Designing an antibody Fv against YloU

Our target is YloU, an alkaline shock family protein from Actinomycetes, and this sequence may be just one domain of it: MTSAATELAGVTARPEATELPGATTIDERVVRRIAARAATEVAGVEPDVRVRAEVVGTGATLHVRLPVRYPSPVARVTDACRAHLIARTEALTGLTVPRVDIEVSAMVPEPPERRVR

The site combines helical residues with neighboring loops, and we approach it with this starting Fv: VH: DVQLQESGPSLVKPSQTLSLTCSVTGDSISSLIWSWIRKFPGNRLEYMGYVNIFGLINYNPSLKSRISITRDTSKNQYYLDLNSVTTEDTATYYCANLVSGYWGQGTLVTVSA VL: DIVLTQSPATLSVTPGNSVSLSCRASQSVEYMLHWYQQKSHESPRLLIKYASMRASGIPSRFRGRGRGTRFRLSINSVETEDFGMYFCQQRYSQVQTFGGGTKLEIK

Structure prediction before any mutation:
Amino acid sequence: MTSAATELAGVTARPEATELPGATTIDERVVRRIAARAATEVAGVEPDVRVRAEVVGTGATLHVRLPVRYPSPVARVTDACRAHLIARTEALTGLTVPRVDIEVSAMVPEPPERRVR
Amino acid sequence: DVQLQESGPSLVKPSQTLSLTCSVTGDSISSLIWSWIRKFPGNRLEYMGYVNIFGLINYNPSLKSRISITRDTSKNQYYLDLNSVTTEDTATYYCANLVSGYWGQGTLVTVSA
Amino acid sequence: DIVLTQSPATLSVTPGNSVSLSCRASQSVEYMLHWYQQKSHESPRLLIKYASMRASGIPSRFRGRGRGTRFRLSINSVETEDFGMYFCQQRYSQVQTFGGGTKLEIK
């Protein structure tokens, strides 16, 4: 199996499954990567997002460790992130996401990069 | 802006296959999930199925023995085939991306001898 | 299948008044409930997604609420362009379903 390109390809209903449509065909690792990337599109989210996904049938549960930029309003950022993850995951895969558990893993200060120096 | 347009015959005889095309502009069909929905006389809406970005299919179980959804990413089109139609398949057929709210204009297909 | 029951079937209203439309699910759909408007000879128009989020370009007079099995769509100060059919849809289960619709008509 080739490495990075394989993770998205690994969601096809092909190989070792040998099973017909109707079983879980989307690799949880691909859902994790989709969700982690989608989280970084949300304002106030810092890059080191970690996601675990549990896929059962056509539904998914996401567990997210979300670094948030200080002093962003945490509730606003996490609410926006939850909404975006649900919509984006469904828009790409068709999986419904009835549950997203978010843990704020860090509050990352903005760099003091000003022309004071 | 994404636009969808259904095309195909408006009249199909019983026992034949109903075949429709959805043409998509403004985005690649490999970038999003795409559905077929139909509306019967009397305003009842029915989900028929979708194809996702990986080409994986979900069908309404009530149609599973008769339905096929396929796509051609080079033409930016996806397709509906419904086999062995009866007059009860008379409906307006829509292609759609439900999550973003993009719908085609709909095409009325009448099944009549 | 998850059955969505919309009520009332028909709602007559004078423009300027406010209304509330109901959608009840036979089992929980969490917040995976969406609202559409369909006027005569038009395609469905997404109004509210995921129970409470207005779709792009939808006026603020449309508001959705609910979770689980009971959902409402409110329209404050109904305008003449609001008359038509309203449908709820669930995409919680593998078999997506729609409600039977509520017709909003001029009183």

Everything we say about binding, structures and outcomes alike, comes from calculation rather than experiment. Numbering runs sequentially along each chain, without a standard antibody scheme.

On the target, the site centers on a helical stretch from A83 to T93 and the following loop, G94 to P98. Initially, the heavy chain meets target V30, A87 and E90 through G94. The light chain covers target T58, A83, I86, A87 and T96 through P98, and light-chain R91 forms a salt bridge with target E90. A script chooses the mutations, and each candidate is made from, and compared with, the best design so far.

1. We begin with heavy-chain L32W and Y50K. L32 only grazes target R88 and A91, while Y50 packs against target G94 and hydrogen-bonds to its backbone. The pair is predicted to destabilize the complex severely, and we discard it. No reliable pose emerges. Glycine leaves the backbone exposed, and a flexible lysine may cover it less well than a flat ring.

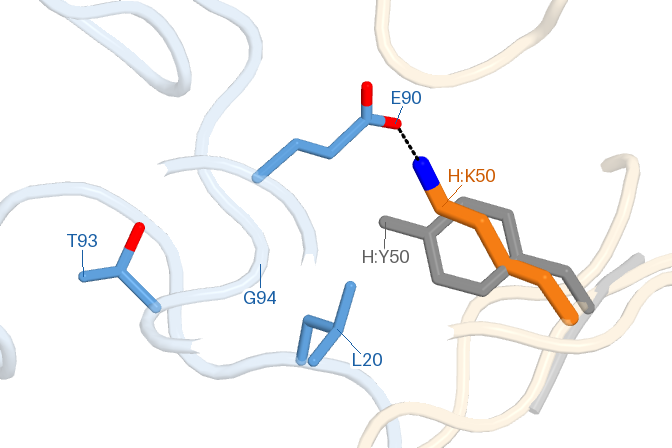
Heavy-chain Y50K near target T93 and G94, with the old side chain gray, the new one orange and target residues blue. Here and below, any dashes link polar atoms that lie close in one sampled model; the text goes by what most predictions agree on, which may be fewer bonds.

2. Next come light-chain E30R, Y50W and Y92F. E30 brushes target P98. Y50 rests on target I86 and A87 and hydrogen-bonds to E90, while Y92 lies against target P98 and bonds through its backbone to T96. The predicted effect is strongly negative, with no trustworthy pose. Tryptophan may not reproduce the bond to target E90, though any of the three mutations could be responsible.

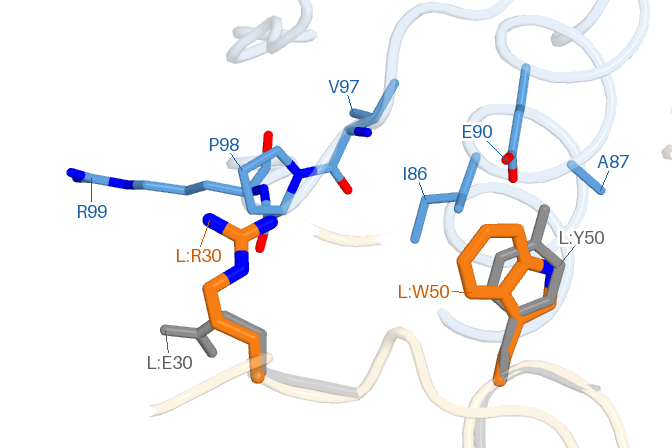
Light-chain Y50W and E30R overlaid on the earlier pose, near target I86, E90 and P98.

3. This candidate pairs heavy-chain F54S with light-chain Y31L, replacing rings that contact target V30 and I86, respectively. We get a large negative predicted effect and no dependable placement. Serine is small and polar, so it plausibly leaves a hydrophobic patch uncovered.

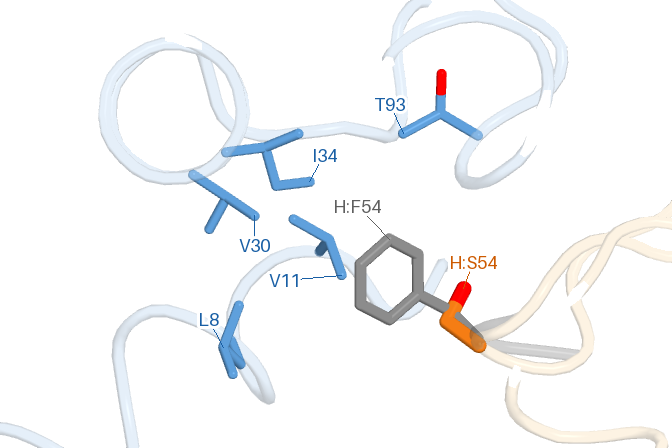
Heavy-chain F54S overlaid on the earlier pose, near target V30 and I34.

4. Now take heavy-chain F54M and V99L. F54 sits on target V30, and V99 nestles against target A87, E90 and A91. Together they are predicted to destabilize the complex greatly, leaving the pose uncertain. Both replacements are hydrophobic, so shape may matter: methionine lacks a rigid ring, and leucine branches farther from the backbone than valine.

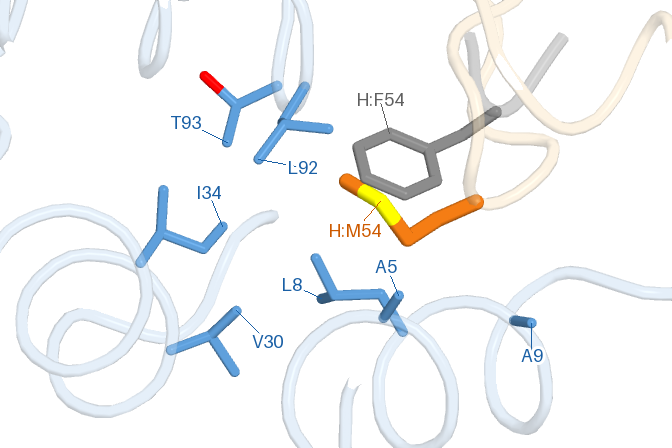
Heavy-chain F54M near target V30, I34 and L92.

5. Heavy-chain F54Q comes with heavy-chain L56F. Besides the F54 contact with target V30, this alters a leucine that skims target T25 and I26. The predicted effect is sharply negative, without a credible pose. Three different replacements of F54 now suggest that its ring matters, although none is tested alone.

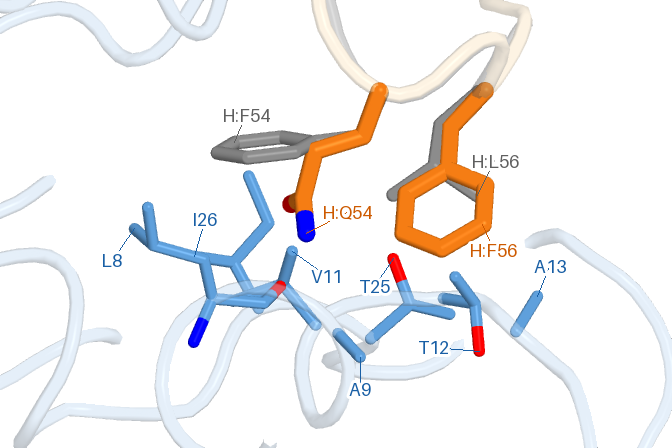
Heavy-chain F54Q and L56F overlaid on the earlier pose, near target L8, T25 and I26.

6. Consider heavy-chain L32V and N58K with light-chain Y31P. L32 lightly touches target R88 and A91, N58 grazes target T58, and Y31 packs against target I86. This set is predicted to destabilize the complex substantially. The pose moves, and the new residues make only glancing contacts. Heavy-chain F54 gains packing with target I26, and light-chain R91 with target E90, but light-chain M32 trades target V97 and P98 for T96. That lost hydrophobic contact may outweigh the gains, and proline may constrain the light-chain loop.

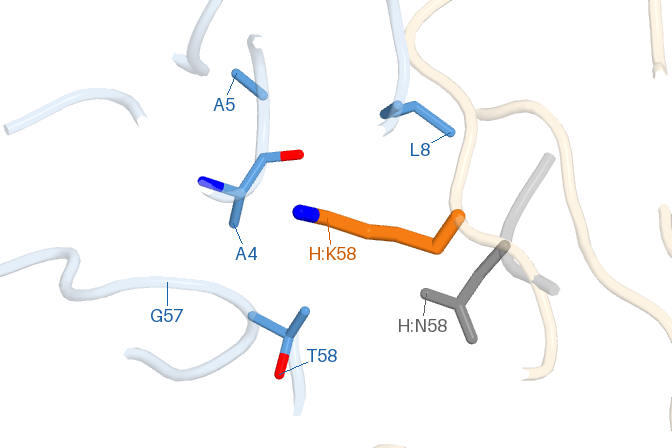
Heavy-chain N58K near target G57 and T58.

7. Here we combine light-chain E30R and Y50F. E30 sits at the edge of target P98, and Y50 contacts target I86, A87 and E90. A strongly negative effect is predicted, and the Fv cannot be placed confidently. Phenylalanine lacks the hydroxyl that can bond to target E90, a likely cost, though the charge reversal at light-chain position 30 could also contribute.

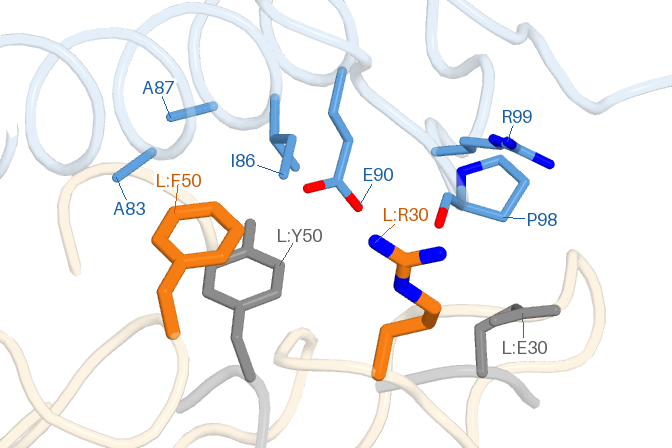
Light-chain Y50F and E30R near target I86, E90 and P98.

8. We turn to heavy-chain Y50F, N52I and L56F. Y50 and N52 pack against target G94 and T93, respectively, each hydrogen-bonding to the backbone there; L56 brushes target T25 and I26. The trio is predicted to destabilize the complex badly, and no convincing pose results. Neither phenylalanine nor isoleucine offers a side-chain hydrogen bond, so removing both polar groups may be too costly.

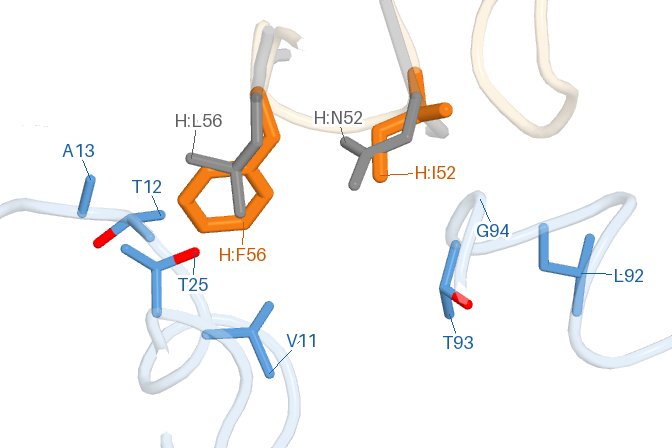
Heavy-chain L56F and N52I overlaid on the earlier pose, near target T25, T93 and G94.

9. Heavy-chain Y50E accompanies light-chain S93L. The tyrosine covers and bonds to target G94, while the serine hardly reaches target T58. For this pair the predicted effect is very negative, with the pose unresolved. Glutamate removes the flat surface and probably brings negative charge near backbone carbonyls.

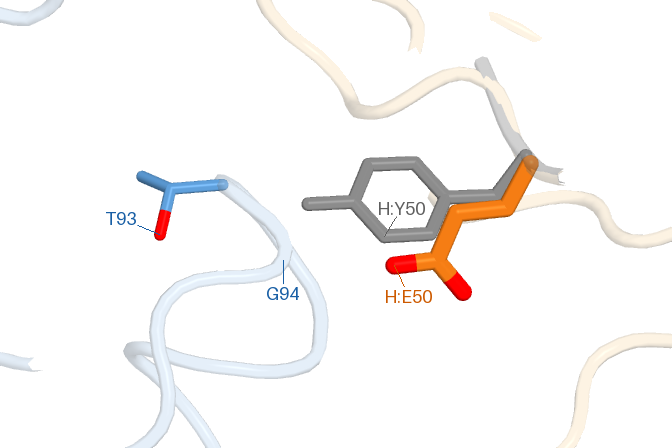
Heavy-chain Y50E overlaid on the earlier pose, near target T93 and G94.

10. Our next mutations are heavy-chain I53R and light-chain Y50M. I53 packs against target L92, their backbones hydrogen-bonded, and Y50 spans target I86, A87 and E90. The combination is predicted to destabilize the complex heavily. Without a reliable pose, we can only infer that arginine suits a leucine neighbor poorly, or that methionine misses the bond to target E90.

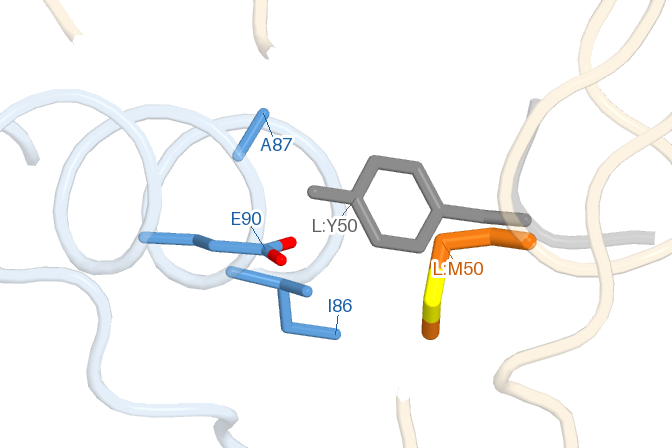
Light-chain Y50M overlaid on the earlier pose, near target I86, A87 and E90.

11. Light-chain Y50S and Y92K replace the tyrosine on target I86, A87 and E90 and the one on target T96 and P98. The predicted effect is negative by a wide margin, and placement is uncertain. Serine keeps a hydroxyl but probably lacks the reach, while lysine gives up a ring well suited to lying against proline.

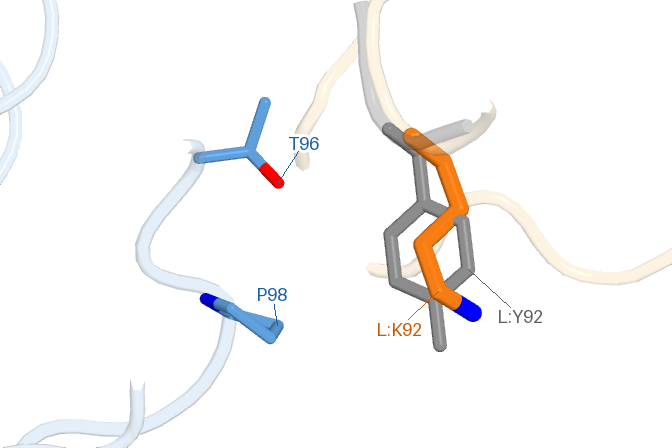
Light-chain Y92K overlaid on the earlier pose, near target T96 and P98.

12. Now we try heavy-chain L32I, I33N and L56N. I33 packs against target A91 and shares a backbone hydrogen bond with it; the two leucines make only marginal contacts. These mutations are predicted to destabilize the complex markedly, yielding no dependable pose. Asparagine could retain the backbone bond, so its polarity in a hydrophobic spot is one possible explanation.

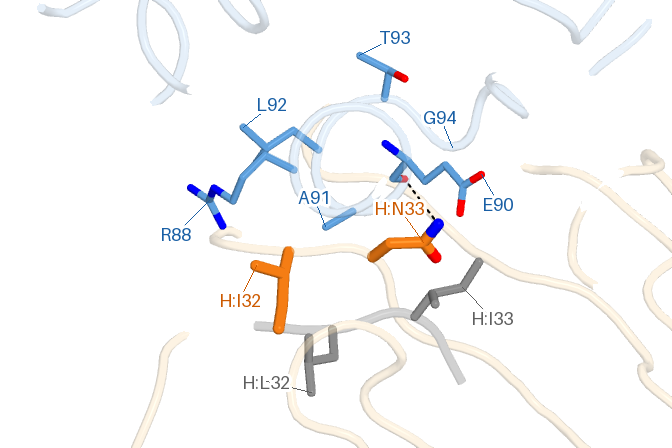
Heavy-chain I33N and L32I near target R88, A91 and G94.

13. This candidate carries heavy-chain V99I and Y102T with light-chain Y31R. V99 meets target A87, E90 and A91, Y102 has no consistent target contact, and Y31 rests on target I86. The set is predicted to stabilize the complex and becomes the best design so far. In a shifted pose, heavy-chain I99 packs against target E90 and A91, while neither heavy-chain T102 nor light-chain R31 touches the target steadily. Isoleucine preserves valine's branching near the backbone, which may help, but the contacts do not explain the gain.

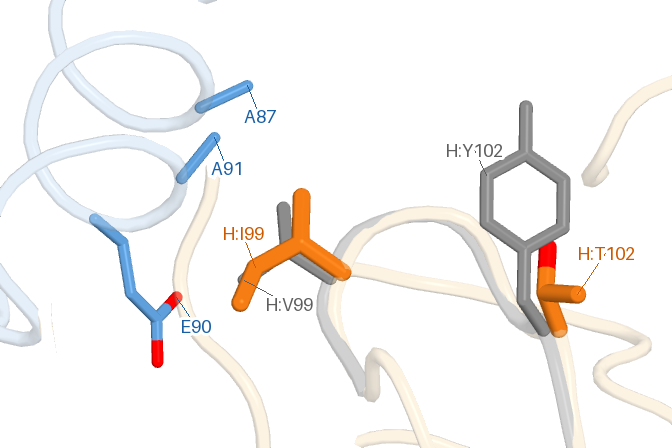
Heavy-chain V99I and Y102T near target A87, E90 and A91, with the old binder overlaid on the new pose.

14. Onto that design go heavy-chain I33L and Y50W. I33 packs against and hydrogen-bonds to target A91, and Y50 does likewise at target G94. The predicted effect is positive, so we carry both forward. The pose adjusts: L33 keeps only the backbone bond, and W50 only the packing. A broader ring may cover the glycine well enough to offset the lost hydrogen bond, though we cannot separate the two mutations.

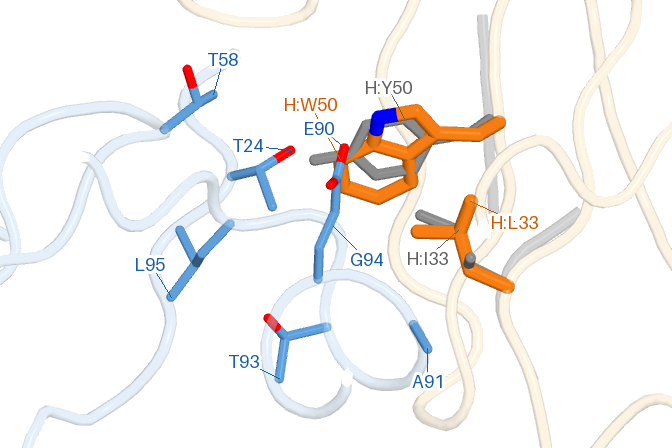
Heavy-chain I33L and Y50W near target A91, T93 and G94.

15. We then test heavy-chain W50Q with light-chain M32W. W50 lies on target G94, and M32 currently packs against target V97 and P98. The pair is predicted to destabilize the complex considerably and is dropped. As the pose shifts, heavy-chain Q50 scarcely reaches target G94, although heavy-chain L33 now packs there. Light-chain W32 adds target I86 and T96, but light-chain E30, M53 and Y92 lose, respectively, packing with target P98, packing with A83 and the bond to T96. Losing one ring and crowding in another probably unsettles the fit.

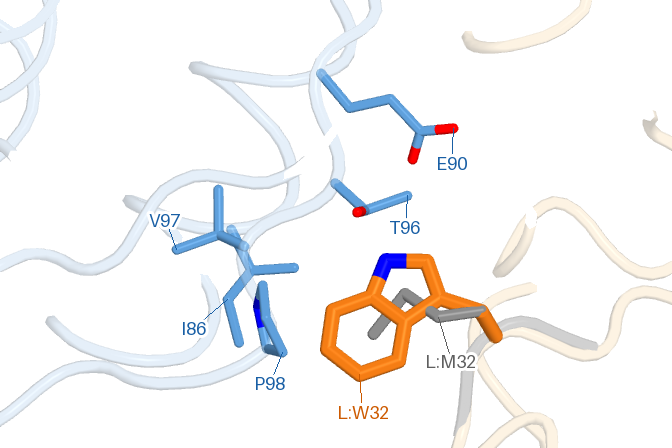
Light-chain M32W near target I86, T96, V97 and P98, with the old binder overlaid on the new pose.

The best design overall is candidate 14, carrying heavy-chain I33L, Y50W, V99I and Y102T and light-chain Y31R: VH: DVQLQESGPSLVKPSQTLSLTCSVTGDSISSLLWSWIRKFPGNRLEYMGWVNIFGLINYNPSLKSRISITRDTSKNQYYLDLNSVTTEDTATYYCANLISGTWGQGTLVTVSA VL: DIVLTQSPATLSVTPGNSVSLSCRASQSVERMLHWYQQKSHESPRLLIKYASMRASGIPSRFRGRGRGTRFRLSINSVETEDFGMYFCQQRYSQVQTFGGGTKLEIK

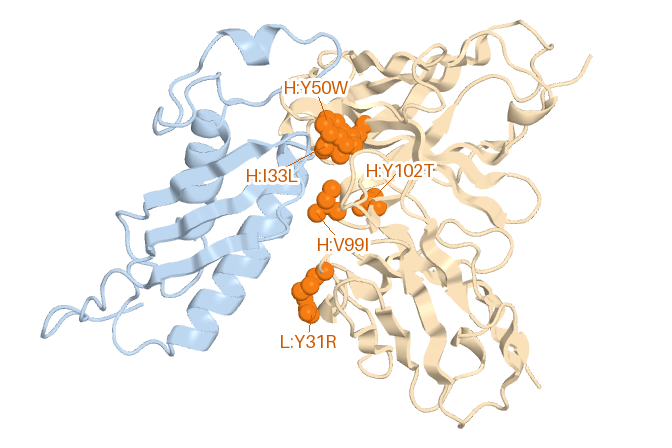
The final complex, with the target pale blue, the binder pale orange and side chains that differ from the start as orange spheres.

Its predicted interface improves on the start and is moderately confident. So what does this target want? Our lessons are tentative, because every candidate changes several residues.

On the heavy chain, the predictions favor a broad aromatic at position 50 over target G94, phenylalanine at 54 against target V30 and I34, and isoleucine at 99 against target E90 and A91. They favor keeping hydrogen bonds to the target backbone, from hydrophobic L33 and I53 to A91 and L92, and from polar N52 to T93. Heavy-chain I57 adds a backbone bond to target T24.

On the light chain, they favor Y50 and R91 as hydrogen-bond and salt-bridge partners for target E90, with M53 on target A83, and M32 and Y92 around target P98. They weigh against replacing light-chain Y50, removing the rings at heavy-chain 50 or 54, and adding bulk at light-chain 32 at its neighbors' expense.